Target (a phosphatase): MTAAPTRDELRDHLLTHRIAGAVATPREDNLRKYAMFAERDPYHLFGLEPERVWTQGDVIKLMADRAGVSADPKFRAGQDHIDVDLTLDGLDRFADRLGVARERRQRVLVATGHPSTLLAVHLAFATGLREAGCEVIEAGAGWSYQASAQVGRKRRSIAYFGGVGVTAEGGSLVHTHSARPIRAALASLAGDGEPLPDLVVADHGWCGGAGQTGIDAIGFADSNDPALFIGEAEGMVQVAVPLDDGIAPRHYTPMSRYVLARAGLSGAL

Starting nanobody: QVQLQESGGGLVQPGGSLRLSCAASGTIANIELMGWYRQAPGKERELVASISIDDDLYYAESVEGRFTISRDNVKNTLYLQMNSLKPEDTAMYYCRDFDTNSWGQGTQVTVSS

In silico complex, binder last:
């Protein structure tokens, strides 16, 4: 097991693999998604219901402040950016919240809407939390719903892998923005008379849906996904970490080690 | 530029069913989100249902359980299956491509006894 990187080593790694810095998500995609969010399109809200009116211009300003995208409204296409120091500061706050969960042996639900890239990252967190004496919750396992998009009916369900909640369809793990899985998981706990989680560690709709219900929620988000940062600004999300979430999974390993070390967790073996 | 053409509207009795279609043409590469809106006389246009490239579905509370959105990526066609229709569903129904903010001309649905 390689030791956790220093903050400077992690900075260089994040920039080299474009997890931060000159990321693959282009300016025009950011602007398009900010406009869709401003119109309160459900796919981009991640299950949050912002109380303020957010225009596209308001979203641009927020994302410049919280993720480091260009603040210039005249910059309409090309290379946008994620500020690596905002990523590192976010990872520190993310890790510190995990440290609180460790110290208090909290009930934690860990999940991802982007399992192709982020499953291993979240597995490391779930493993570390469980080994530290936290209760890693697998609520709503097996809950399913119809997700018909084309000819034939498809069912999606909640599945857990090593304590990480995902959405499964047939033999595949699917990418999703939907908050339906987290809402079903929380409803399952309530129906069984079980306490809600103290913390949800997730992304996309798993994170946003939890935050909307008043549960502490921390998560990662790409520069084209403003919802968790808006949720952070309104106090519904406790930490939103800006990063490119579409990178090959192995490149997140130094980040996971950094977070675990700072949180006082030993995680991956 | 995306061109959208709705069809399938009509007059139907309460409890009946209709299936709306929206054919997309033109520059249709990478359409990530489409939906159906409706507008009753004197009211604002409201989102009824949407479907993403990831097959994430949204339904307005008033139609959930009765309406089903779907798409056919080979035909580039969006569908809205409307069951158990109520007089309150009477409206002009519009198809929208969110990515280009393109709208169809609409198709009328009238539910009356």
């Amino acid at each position: 097991m390689t030791a956790a990187p220093t903050r400077d080593e992690l900075r260089d790694h994040l920039l080299t693999h474009r997890i931060a810095g000159a990321v693959a998500t282009p300016r025009e995609d950011n602007l398009r998604k900010y406009a869709m969010f401003a119109e309160r399109d459900p796919y981009h809200l991640f299950g949050l219901e912002p109380e303020r009116v957010w225009t596209q211009g308001d979203v641009i300003k927020l994302m410049a402040d919280r993720a480091g995208v260009s603040a210039d409204p005249k910059f309409r296409a090309g290379q946008d950016h994620i500020d690596v120091d905002l990523t590192l500061d976010g990872l520190d706050r993310f890790a510190d919240r995990l440290g609180v969960a460790r110290e208090r042996r909290q009930r934690v639900l860990v999940a991802t809407g982007h399992p192709s890239t982020l499953l291993a990252v979240h597995l490391a967190f779930a493993t570390g939390l469980r080994e530290a004496g936290c209760e890693v919750i697998e609520a709503g396992a097996g809950w399913s719903y119809q997700a018909s998009a084309q000819v034939g009916r498809k069912r999606r369900s909640i599945a857990y892998f090593g304590g990480v909640g995902v959405t499964a369809e047939g033999g595949s793990l699917v990418h999703t923005h939907s908050a339906r899985p987290i809402r079903a998981a929380l409803a399952s706990l309530a129906g069984d008379g079980e306490p809600l989680p103290d913390l949800v560690v997730a992304d996309h709709g798993w994170c946003g849906g939890a935050g909307q219900t008043g549960i502490d929620a921390i998560g990662f988000a790409d520069s084209n996904d403003p919802a968790l940062f808006i949720g952070e600004a309104e106090g519904m999300v406790q930490v939103a970490v800006p990063l490119d979430d579409g990178i090959a999974p192995r490149h997140y390993t130094p980040m996971s080690r950094y977070v675990l070390a700072r949180a006082g967790l030993s995680g991956a073996l | 530029q995306v061109q959208l053409q709705e069809s399938g509207g009509g007059l139907v009795q309460p409890g009946g069913s209709l299936r709306l279609s929206c054919a997309a043409s033109g520059t249709i590469a990478n359409i990530e989100l489409m939906g159906w809106y409706r507008q009753a006389p004197g009211k604002e246009r409201e989102l009824v249902a949407s479907i993403s490239i990831d097959d994430d579905l949204y339904y307005a509370e008033s139609v959930e359980g009765r309406f089903t959105i779907s798409r056919d990526n080979v035909k580039n066609t969006l569908y809205l299956q409307m069951n158990s229709l109520k007089p309150e569903d009477t409206a002009m129904y519009y198809c929208r491509d969110f990515d280009t903010n393109s709208w169809g001309q609409g198709t009328q649905v009238t539910v009356s006894s």

The site combined a helical face of the target (D29 to H44) with R156 on a strand and the loops around A149 and T176. The nanobody met the helical face with all three CDRs and reached R156 and the loops mainly through CDR2. Residues are numbered sequentially along each chain, not by an antibody scheme. Every structure and effect on binding described here was computed rather than measured. Each design was made from, and compared with, the best so far (the incumbent), initially the starting nanobody.

## Design 1: D56Y

Binder D56, in CDR2, formed a salt bridge with target R156, hydrogen-bonded to T176 and the H177 backbone, and lay against Y43. D56Y was predicted to be a strongly affinity-reducing change. No reliable pose emerged, probably because a bulky, neutral ring could not reproduce the carboxylate's polar network.

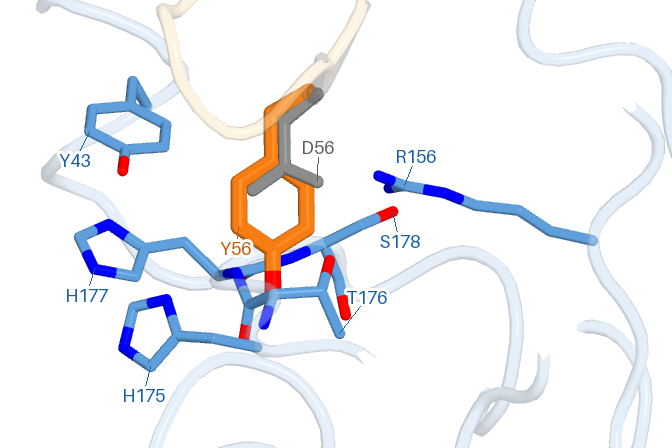
D56Y overlaid on the earlier pose near target Y43, R156 and T176, with the old side chain gray, the new one orange and target residues blue. Here and below, any dashes link polar atoms that lie close in one sampled model; the discussion ignores those that don't recur across predictions.

## Design 2: L57F

Binder L57, in CDR2, only grazed target A147 and S148. The L57F variant kept about the same predicted affinity and was not adopted. The ring rested on target Y145, A147 and R180, but binder L33 and D54 lost packing with D41 and Y43, respectively. Gains and losses may have cancelled.

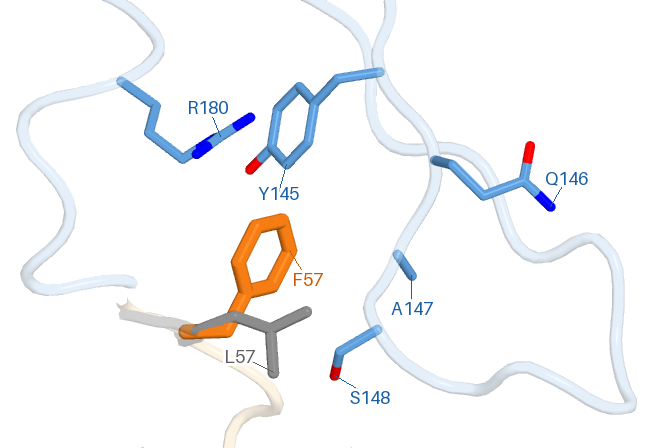
L57F beside target Y145, A147, S148 and R180.

## Design 3: S52R+D54G

In CDR2, binder S52 sat against target Y43, while D54 hydrogen-bonded to Y43, H175 and, through a backbone bond, R156. The pair was judged likely to bind far more poorly than the incumbent, and no dependable complex was obtained. Arginine may have crowded Y43 while glycine removed side-chain hydrogen bonds, but these effects could not be separated.

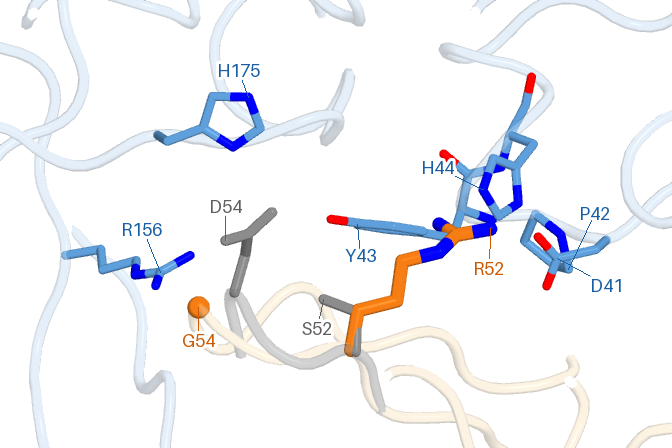
S52R+D54G overlaid on the earlier pose near target Y43, R156 and H175.

## Design 4: S52M+D56L

Binder S52 and D56 both touched target Y43, and D56 also engaged R156, T176 and H177. S52M+D56L left the nanobody a much weaker binder in the model, without a credible pose. Hydrophobic side chains presumably suited this polar patch poorly, although either substitution could have been responsible.

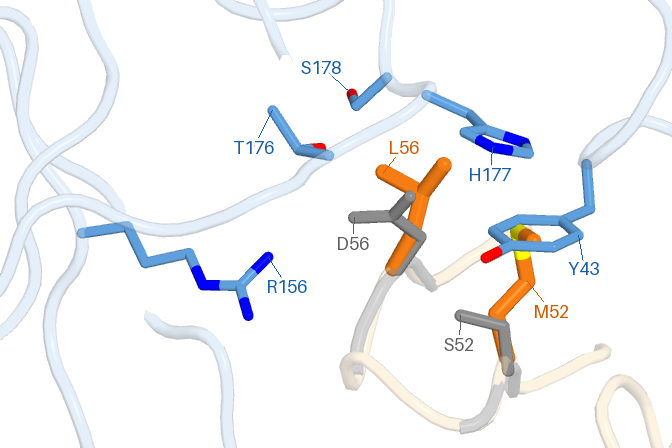
S52M+D56L overlaid on the earlier pose near target Y43, R156 and T176.

## Design 5: L33F

Binder L33, in CDR1, lay against target D41 and Y43. In the modelled complex, L33F was a sharply affinity-reducing change. The nanobody could not be placed with confidence, suggesting that the space beside Y43 accommodated leucine but not a larger, rigid ring.

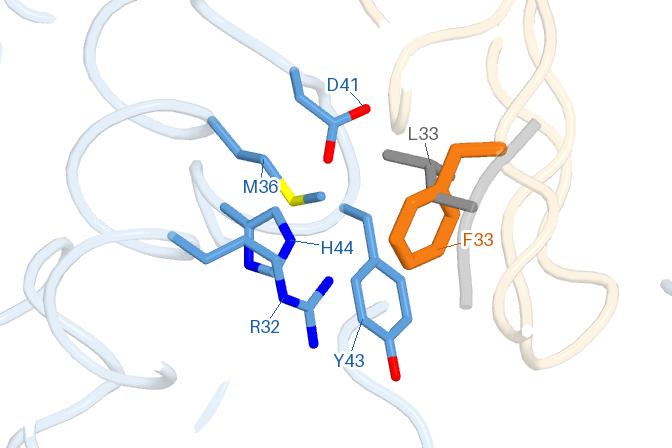
L33F near target M36, D41, Y43 and H44.

## Design 6: S52N

This design changed only binder S52, the small CDR2 residue against target Y43. The S52N variant lost much of its predicted affinity and gave no reliable pose. Asparagine is polar like serine, so size was the likelier problem, consistent with the earlier designs carrying arginine or methionine here.

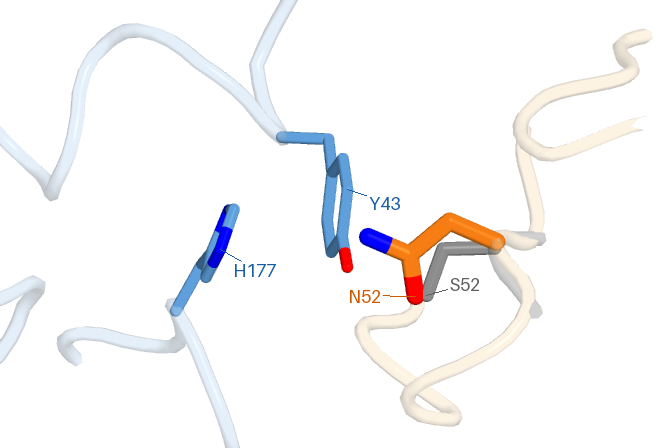
S52N overlaid on the earlier pose near target Y43 and H177.

## Design 7: L57Y

Binder L57, lightly touching target A147 and S148, was replaced by tyrosine. The variant was expected to be on par with the incumbent, which was retained. Y57 contacted A147 and hydrogen-bonded to R180, but the pose shifted, parting binder L33 from target D41 and binder D54 from Y43. Like phenylalanine, tyrosine seemed to trade existing contacts for new ones.

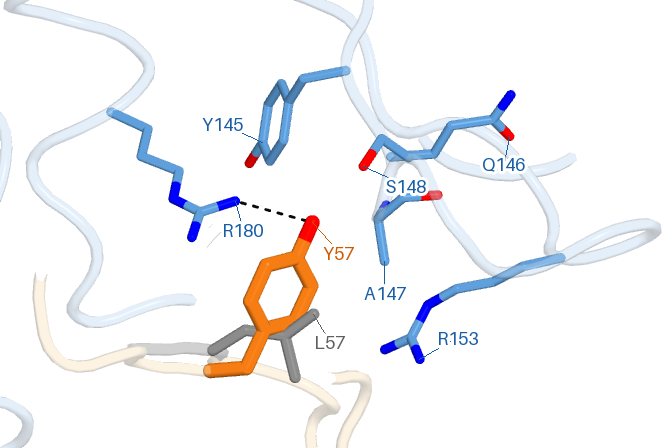
L57Y beside target Y145, A147, S148 and R180.

## Design 8: T100N

Binder T100, in CDR3, had no persistent contact with the target. T100N left the nanobody a stronger predicted binder and became the incumbent. N100 made no persistent contact either, so the contacts did not explain the gain, though an effect on loop conformation was possible.

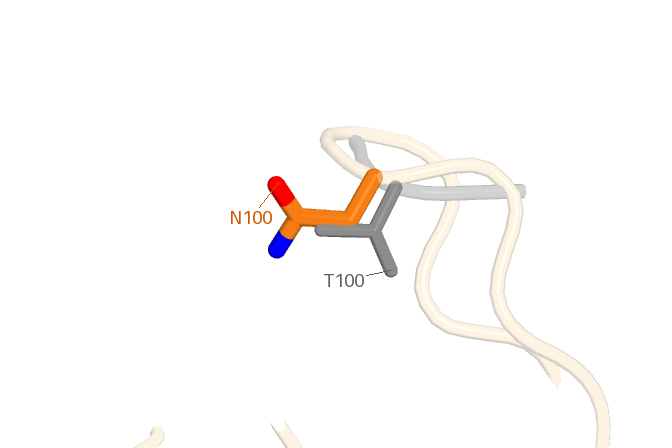
T100N, with no target residue close enough to be drawn.

## Design 9: F98N

Binder F98, in CDR3, rested against target D41. F98N was computed to be a strongly affinity-enhancing change and was carried forward with T100N. N98 lay against M36 instead. Binder E32 gained a hydrogen bond to target Y43 and binder Y58 gained packing with it, while the L33 contact with D41 and the D54 hydrogen bond to Y43 disappeared. Removing a bulky hydrophobe from beside a carboxylate may have let the nanobody settle better around Y43.

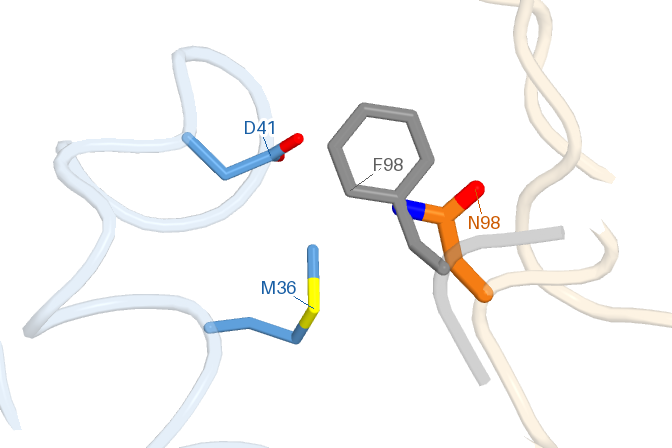
F98N beside target M36 and D41.

## Design 10: I53R+L57V

In the incumbent's CDR2, I53 had no lasting target contact, and L57 lay against target A147 and S148. The I53R+L57V variant gained predicted affinity and became the incumbent. R53 remained without lasting contacts and V57 kept both partners, while binder D55 acquired a salt bridge with target R153 and contact with S148. A small adjustment of CDR2 may have been responsible, but neither substitution could be credited alone.

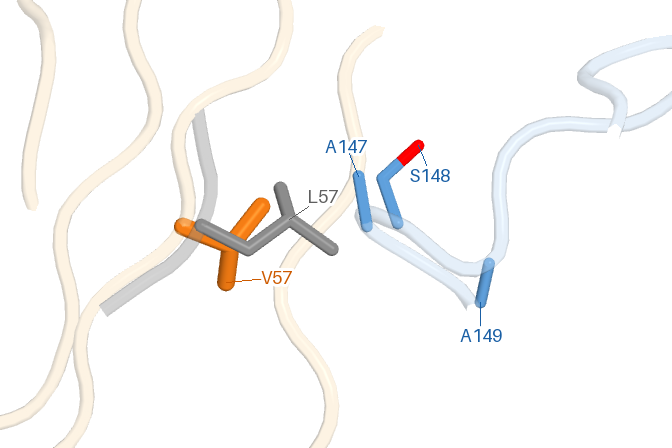
L57V beside target A147, S148 and A149.

## Design 11: I51G+N98D

Binder I51, in CDR2, brushed target S148 and Q150, and N98, in CDR3, touched M36. This variant was predicted to bind far more poorly than the incumbent, and its pose was unresolved. Glycine may have loosened the base of CDR2, or aspartate may have been repelled by the target's acidic E39 and D41. Neither was tested separately.

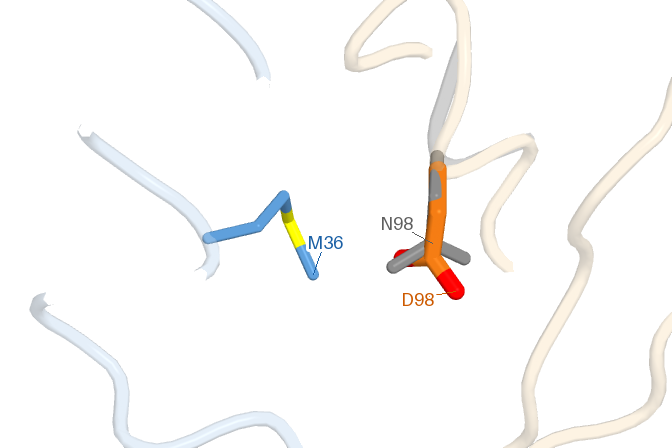
N98D overlaid on the earlier pose near target M36.

## Design 12: R96K

Binder R96, in CDR3, formed a salt bridge with target E39. R96K left the nanobody a weaker predicted binder. K96 kept the charge but held no stable contact, perhaps because lysine is shorter and engages a carboxylate less reliably than arginine's guanidinium does.

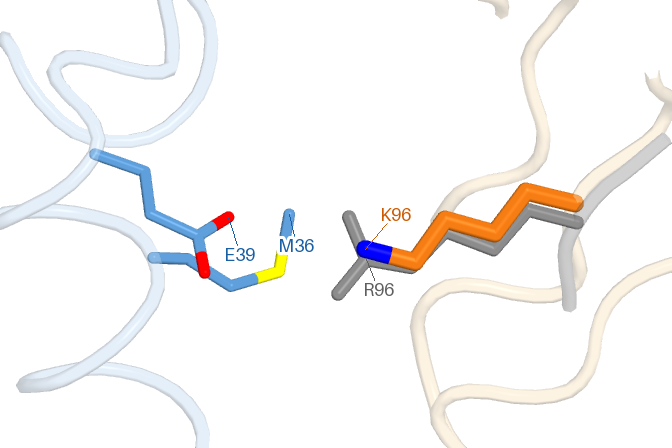
R96K near target M36 and E39.

## Design 13: S52N+Y58L

Binder S52 touched target Y43, and Y58, also in CDR2, lay across P42 and Y43. S52N+Y58L was a strongly affinity-reducing change in the model and yielded no trustworthy pose. Leucine removed an aromatic surface, but S52N alone had behaved similarly in an earlier background, so the effect of Y58L remained unknown.

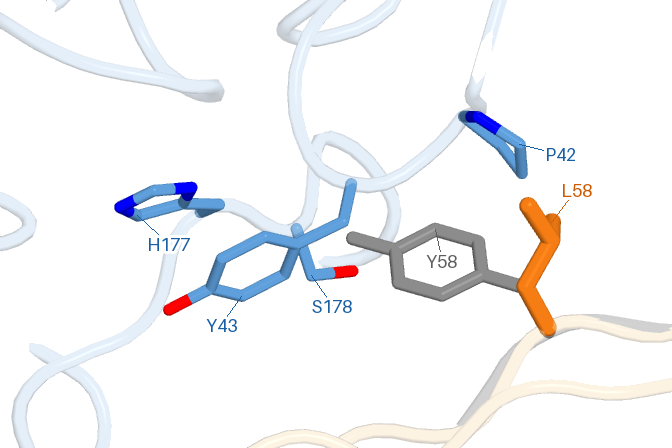
Y58L overlaid on the earlier pose near target P42 and Y43.

## Design 14: R96K+N100S

In CDR3, binder R96 paired with target E39, and N100 only skimmed R32. The R96K+N100S variant lost a great deal of predicted affinity. K96 did form the salt bridge this time, and S100 had no persistent contact. The drop exceeded that for R96K alone, suggesting that asparagine at 100 mattered, although the contacts did not show why. Evidently the salt bridge alone was not sufficient.

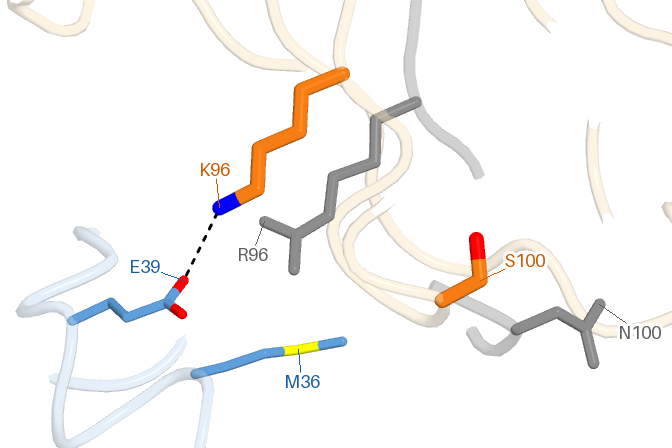
R96K+N100S near target M36 and E39.

## Design 15: D56S

Binder D56 still joined target R156, T176 and the H177 backbone, next to Y43. The serine variant was judged likely to be a far poorer binder than the incumbent, and no convincing pose was found. Small, polar serine fared like tyrosine and leucine, which pointed to loss of the carboxylate, more than added bulk, as the common cause.

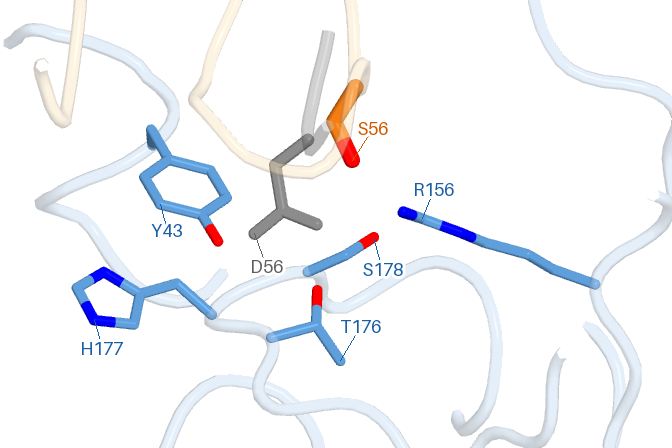
D56S overlaid on the earlier pose near target Y43, R156, T176 and H177.

## Design 16: D55E

Binder D55, in CDR2, touched target S148 and formed a salt bridge with R153. D55E left the nanobody an about equally good predicted binder and was not adopted. E55 hydrogen-bonded to S148 and paired with K154 instead, while CDR3 contacts with target R32 rearranged. This basic loop apparently offered a partner to an acid of either length.

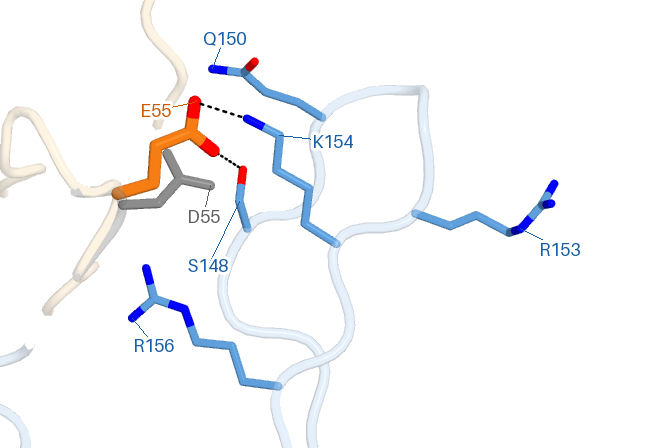
D55E beside target S148, R153 and K154.

## What the predictions favored

The best design carried I53R+L57V+F98N+T100N. It had a confidently modelled interface and was predicted to bind far better than the starting nanobody.

Final nanobody: QVQLQESGGGLVQPGGSLRLSCAASGTIANIELMGWYRQAPGKERELVASISRDDDVYYAESVEGRFTISRDNVKNTLYLQMNSLKPEDTAMYYCRDNDNNSWGQGTQVTVSS

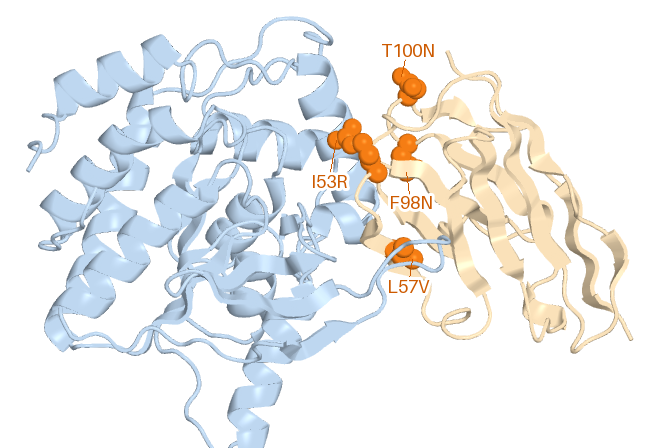
The final complex, with the target pale blue, the binder pale orange and side chains that differ from the start as orange spheres.

The predictions favored an interface built around target Y43, contacted by binder E32, L33, S52, D56 and Y58. Position 56 called for aspartate to engage R156, T176 and the H177 backbone, position 52 for a small side chain, and position 33 for leucine over phenylalanine. Complementary charges flanked this core: an acid of either length at 55 faced the target's basic loop, and arginine was preferred to lysine at 96, opposite E39. The pairing of binder E32 with K33 and the bond from binder D54 to H175 persisted but were not tested in isolation.

In CDR3, asparagine was favored at 98, beside target M36, and at 100, for reasons the contacts left unclear. Position 57 was permissive, with aromatic rings adding no net benefit, and valine there was favored only as tested, together with R53. The clearest changes to avoid were removing the carboxylate at 56 and enlarging residues 33 or 52 against Y43.